Target, the cAMP-binding domain of a CRP-like protein or kinase regulatory subunit from Tepidiphilus: MACETPLTERRLGKRGQALVVAGESGPAWRVVEGIVRLDLPVPFGEEPGEEHFVGIAWGGDLIGAEALMFGRYGYTATAVTPVLLEGWSQVAAKEPAALLYARFEHRMGEVLRLRAGKAPERIARLFELAQSVGAEPLRLRLRDIAAITGLRIETVSRTLKAMEAGGLS

Starting design, a 72-residue minibinder with two helices: MRRRLSAAERAAIDAEIEAVLARMEELIRRARERLEEEYRRGGDHVAAIRRAKREFRGEIEYLNYLLELRAR

Modelled complex:
Amino acid sequence: MACETPLTERRLGKRGQALVVAGESGPAWRVVEGIVRLDLPVPFGEEPGEEHFVGIAWGGDLIGAEALMFGRYGYTATAVTPVLLEGWSQVAAKEPAALLYARFEHRMGEVLRLRAGKAPERIARLFELAQSVGAEPLRLRLRDIAAITGLRIETVSRTLKAMEAGGLS
Amino acid sequence: MRRRLSAAERAAIDAEIEAVLARMEELIRRARERLEEEYRRGGDHVAAIRRAKREFRGEIEYLNYLLELRAR
Repeated sequence: MACETPLTERRLGKRGQALVVAGESGPAWRVVEGIVRLDLPVPFGEEPGEEHFVGIAWGGDLIGAEALMFGRYGYTATAVTPVLLEGWSQVAAKEPAALLYARFEHRMGEVLRLRAGKAPERIARLFELAQSVGAEPLRLRLRDIAAITGLRIETVSRTLKAMEAGGLS
Repeated sequence: MRRRLSAAERAAIDAEIEAVLARMEELIRRARERLEEEYRRGGDHVAAIRRAKREFRGEIEYLNYLLELRAR
């Protein structure tokens, strides 16, 4: 019998908005547009620091895949850019949860390329990614750039200023 | 020119992937039960998720290696 419920719910997320919260239950979501950052859970009342960052997801990626495995979100997902999500159906995908989870974990590991090299190189690669998904690199928050690139926020600030000065030459 | 996998090589890799997935089914069930118990008793579910992630790390790394190899 074919599934008669083909529609996947769509959601818009604004920059800085929490899309799923660690510890809560809910569906997995596919990122249609934008960039999402993923953080380890933090104690109630605290904000995630740079040490909580675990990865990013963008067009085509699945967030909340760990809920398919464990029944609850293992990471908080926050919009880095404006995002469009669609609900994910494991039945429609016809894939085992473990395989989807493995691909999700692999994608998070790929963020290492954004953490390699000198600060300008890391930031430039992140800006290229943002542009590739139609986002404006200069609208990224300094705290998100720092977390994704693995740089201190002060280093990001200095590097951006230096890049602006170099571009004026 | 890239080297393609033979049919026999693809089958062997697919069999290994299936073996990893089968092993993970039991680990997943145990992890879900433990995590739910931690949540119900008000325990540190953050630490429980991190422990579950460590428990799967070897199998996830192997599975990702197999997937990369399969894509050749």

The site on the target was largely helical. L68, M69 and F70 formed a hydrophobic patch, followed by a loop carrying G71, R72, G74 and Y75. Another helical stretch presented A98, L99, Y101, A102, E105 and H106, while G23, L40 and P41 lay in loops and E51 and V54 completed the surroundings. None of these binders was made or assayed, so every structure and every effect on binding is a prediction. Each step was compared with the parent, the best design up to that point, and the starting design could not be placed on the target with any confidence.

The first step, S6T, was predicted to be neutral. It added a methyl group to a small polar residue in the loop preceding the binder's first helix. Neither version had a dependable pose, and the starting design remained the parent.

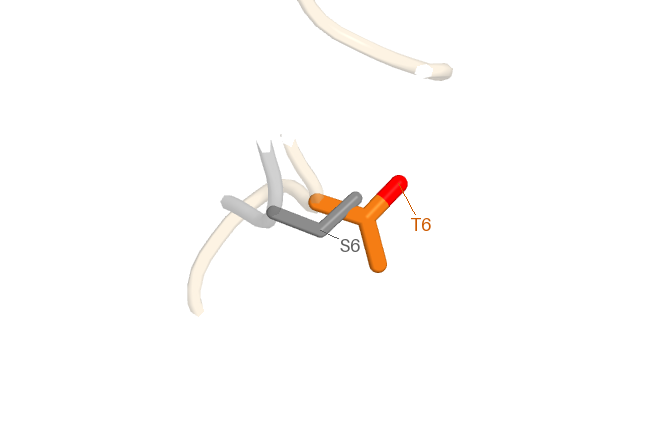
S6T, with no target residue near enough to draw; close-ups show the old side chain in gray, the new one in orange and target residues in blue. Dashes in these pictures mark polar contacts in a single prediction; the text follows the consensus of the predictions, so the two can differ.

L21V/R50K was also neutral in the prediction. The pair shortened a hydrophobic side chain in the first helix and exchanged one positive residue for another in the second. The binder still had no reliable placement, so there were no contacts to compare.

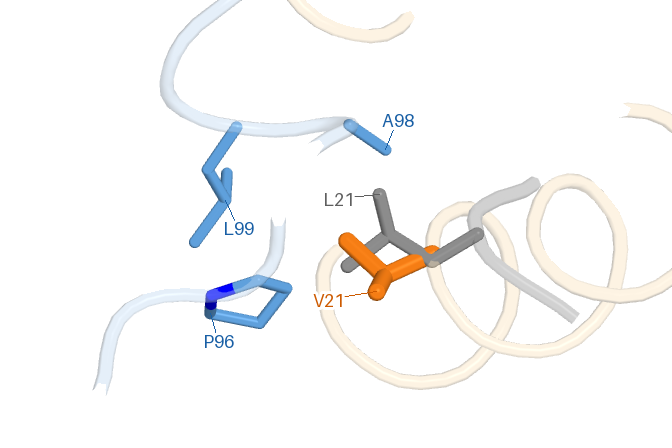
L21V, shown with target residues P96, A98 and L99.

With R50S, the modelled interface was essentially unchanged. Serine removed both the charge and the reach of this second-helix position, and it made no consistent contact with the target. The change was not kept.

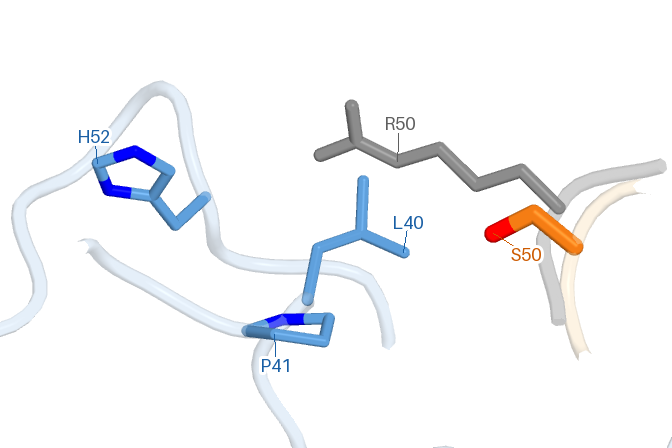
R50S, shown with target residues L40, P41 and H52.

V46T came out as neutral too. Threonine has nearly the shape of valine, with a hydroxyl in place of a methyl, and this added polarity in the second helix left the pose as uncertain as before.

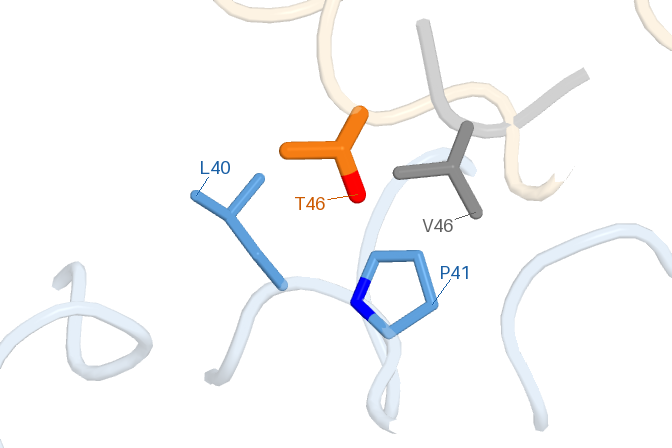
V46T, shown with target residues L40 and P41.

R32I/L63F was predicted to be deleterious. It replaced a charged residue in the first helix with a branched hydrophobic one and put an aromatic ring in the second. With neither parent nor variant convincingly docked, the contacts offered no explanation, and the cost could not be assigned to either change.

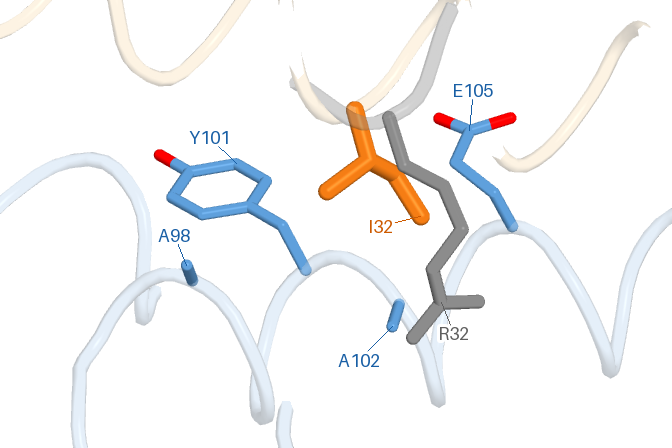
R32I, with the old binder superimposed on the new pose and target residues A98, Y101, A102 and E105 drawn.

The modelled interface improved with K53R/E68D, both in the second helix. A defined pose emerged, in which binder R53 lay against target Y75, hydrogen-bonded to it, and formed a salt bridge with target E105. Binder D68 only grazed target H106. Arginine keeps the charge of lysine but ends in a flat group with several hydrogen-bond donors, well suited to a tyrosine and a carboxylate at once. That made R53 the likelier contributor, although the changes were not tested separately. Both were carried into the new parent.

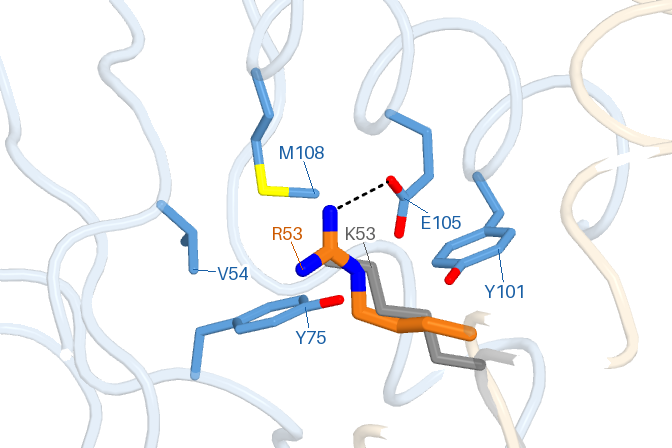
K53R, shown with target residues V54, Y75, Y101, E105 and M108.

R32M was predicted to be deleterious. In the parent, R32 reached from the binder's first helix to hydrogen-bond with the backbone of target L68 and M69, while resting against target M69 and F70. With methionine, the pose became uncertain again. Methionine is long and flexible but cannot donate to a backbone carbonyl, which suggests that the polar tip of the arginine helped fix the binder in place.

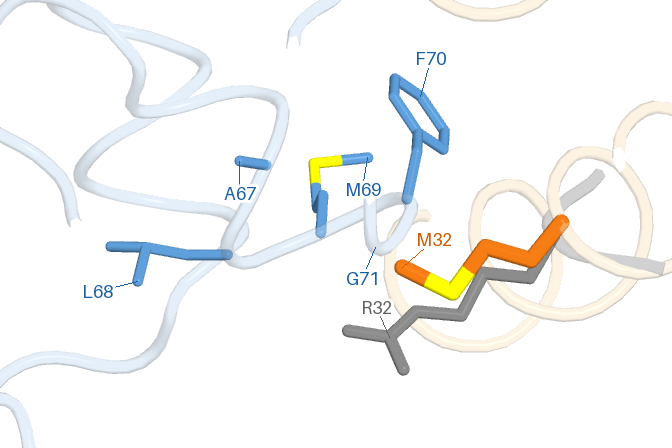
R32M, with the variant superimposed on the earlier design's pose and target residues A67, L68, M69, F70 and G71 drawn.

The modelled interface also deteriorated with Y39F/F56A. Binder Y39, in the first helix, had leaned on target R72, and binder F56, in the second, had covered target M69 and F70. The variant could no longer be placed reliably. Removing a whole ring from the hydrophobic patch seemed the more drastic change, but the loss of the tyrosine hydroxyl could not be excluded as a cause.

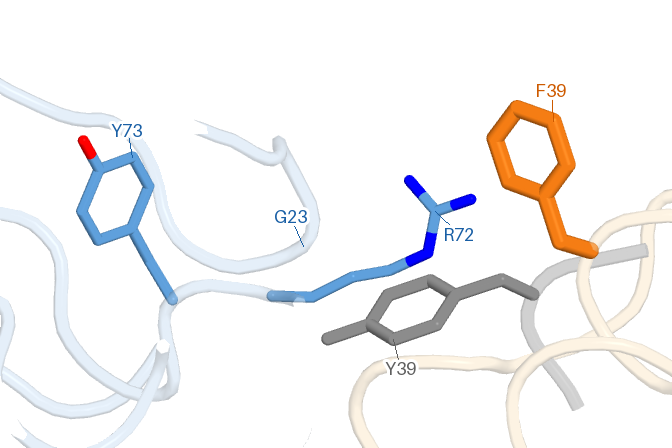
Y39F, shown with target residues G23, R72 and Y73.

I28A was predicted to be strongly beneficial. Alanine in this first-helix position still touched target M69, as isoleucine had, and the differences appeared elsewhere. Binder Y39 gained a hydrogen bond to the backbone of target G23, binder I49 met target L40, and binder R50 bonded to the backbone of target E51. In exchange, binder L35 left target F70, binder L63 left target A102, and binder N64 lost its hydrogen bond to the A102 backbone. The smaller side chain probably let the helices settle differently over target M69 and engage the loops at one end of the site. This variant became the parent.

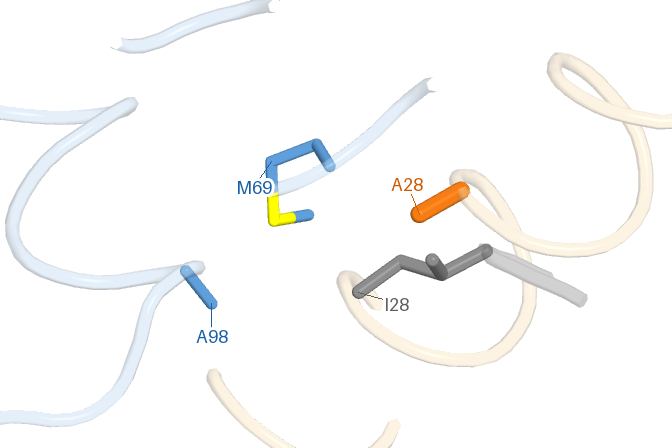
I28A, shown with target residues M69 and A98.

Y39R/I60T was deleterious in the prediction. Arginine at binder position 39 still touched target R72, but it brought like charges together and lacked the tyrosine's contacts with target G23. The salt bridge from binder E36 to target R72 disappeared, as did the contact of binder I49 with target L40. In the second helix, I60 had rested on target A102 and E105, whereas threonine sat against target Y101 and A102. Binder L35, L63 and N64 recovered their earlier contacts, but this did not compensate. Repulsion was a plausible cause, though the threonine may have shared the blame.

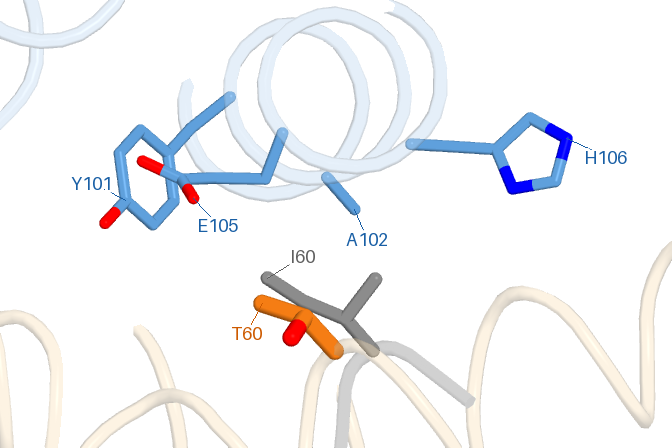
I60T, shown with target residues Y101, A102, E105 and H106.

With R32K/R53D, the modelled interface deteriorated sharply. Binder R32 had been bonded to the backbone of target M69 and lay on target F70, while binder R53 had engaged target V54, Y75 and E105. No trustworthy pose survived. Aspartate would set a negative charge near target E105, and lysine offers fewer hydrogen-bonding options than arginine, so either change, or both, could have been responsible.

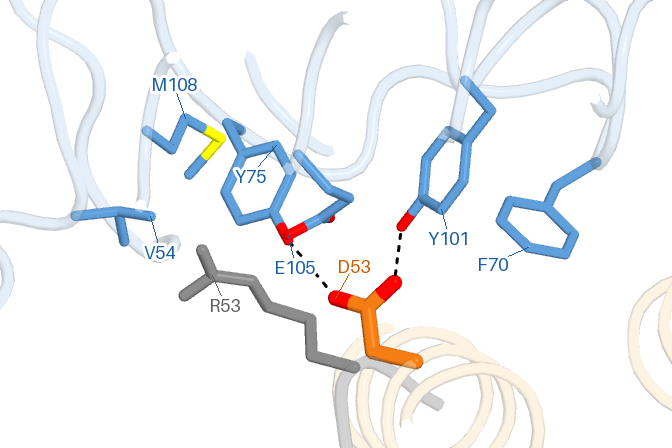
R53D, shown with target residues V54, F70, Y75, Y101, E105 and M108.

A28N/Y39R was predicted to be deleterious. Binder N28 kept the contact with target M69 and added a hydrogen bond to its backbone, and binder L35 and L63 returned to target F70 and A102. However, binder R39 again crowded the positive charge of target R72, and the contacts with target G23 and the salt bridge from binder E36 were again lost. That this pattern recurred with a different partner change pointed toward R39, without showing whether asparagine alone would have helped or hurt.

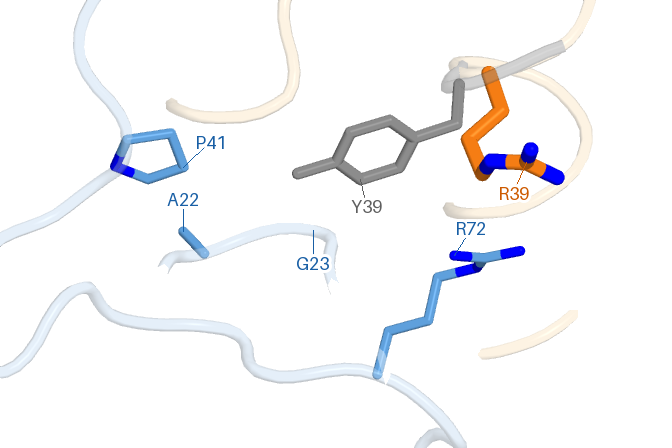
Y39R, shown with target residues A22, G23, P41 and R72.

The modelled interface deteriorated with R53N. Asparagine found a hydrogen bond to target Y101 but gave up the arginine's interactions with target V54, Y75 and E105. Binder E36, Y39 and I49 also lost packing against target R72, G23 and L40, respectively, despite gains between binder R32 and the target L68 backbone and between binder L63 and target A102. This single change showed that R53 mattered, presumably because a short, neutral side chain could not both span Y75 and pair with E105.

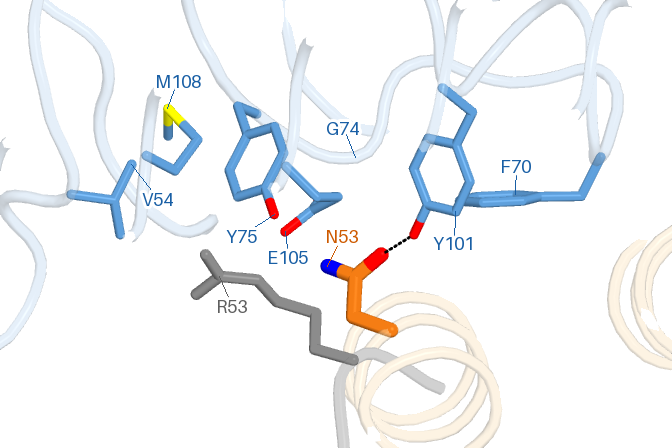
R53N, shown with target residues V54, F70, G74, Y75, Y101, E105 and M108.

E36I was predicted to be strongly deleterious. The glutamate, in the binder's first helix, had lain alongside target R72 and formed a salt bridge with it, whereas isoleucine made no lasting contact. Binder I49 also let go of target L40, and binder R50 of the target E51 backbone, with only the contact between binder L35 and target F70 gained. The charge pair apparently helped hold this whole end of the interface in position.

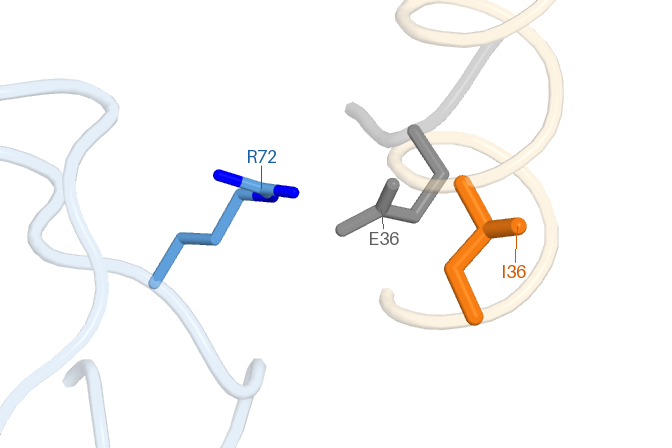
E36I, shown with target residue R72.

The prediction for A52S was beneficial. Alanine and serine at this second-helix position both lay against target F70, and binder L35 now touched that ring as well. No hydrogen bond from the new hydroxyl to the target appeared, so the contacts explained little. Poorer variants had also gained the L35 contact, but here it came without losses elsewhere, perhaps through a subtle adjustment around the ring. The serine was kept in the new parent.

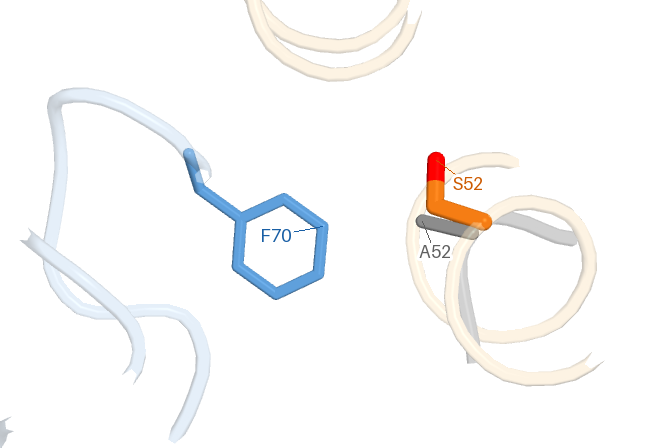
A52S, shown with target residue F70.

M24V made the modelled interface deteriorate markedly. Methionine had stretched from the binder's first helix across target A98 and A102, while valine reached only A98. Binder L63 picked up target A102, but binder R32 lost contact with target G71 and binder N64 lost its hydrogen bond to target H106. Alanines leave a shallow surface on a helix, and a long, flexible side chain probably filled it better than a short, branched one. The parent stood.

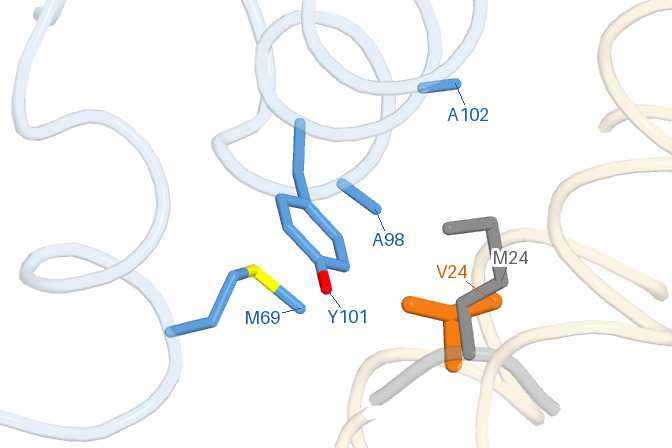
M24V, shown with target residues M69, A98, Y101 and A102.

The best design overall carried I28A/A52S/K53R/E68D and had a confidently modelled interface, predicted to be far better than that of the start.

Its sequence: MRRRLSAAERAAIDAEIEAVLARMEELARRARERLEEEYRRGGDHVAAIRRSRREFRGEIEYLNYLLDLRAR

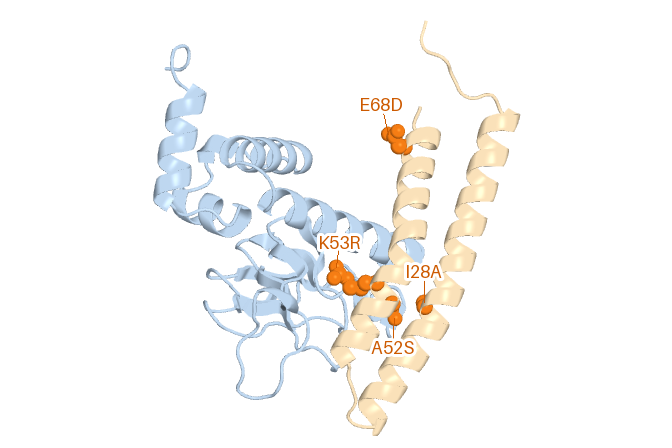
The final complex, with the target in pale blue, the binder in pale orange and the side chains that differ from the start as orange spheres.

Taken together, the predictions favored a hydrophobic centre held in place by specific polar contacts. Around target M69 and F70, they favored the small binder residues A28 and S52, with A31, L35 and F56 completing the packing, although F56 was only changed as part of a pair. Along the target helix bearing A98 and A102, they favored the long M24, accompanied by binder L21 and I60 and by a hydrogen bond from binder N64 to target H106. Binder V46, I49 and R50 covered the region of target L40, but substitutions there were tried only before a pose had formed and said little about its preferences.

The clearest polar preferences were an arginine at binder position 53 for target Y75 and E105, an arginine at position 32 for the backbone of target M69, and a glutamate at position 36 for target R72, with binder Y39 linking target R72 and G23. The predictions argued against isoleucine at position 28, a shortened side chain at 24 or 53, and hydrophobic replacements at 32 or 36. Less certainly, since the evidence came from paired changes, they also argued against placing a positive charge beside target R72 or a negative one beside target E105.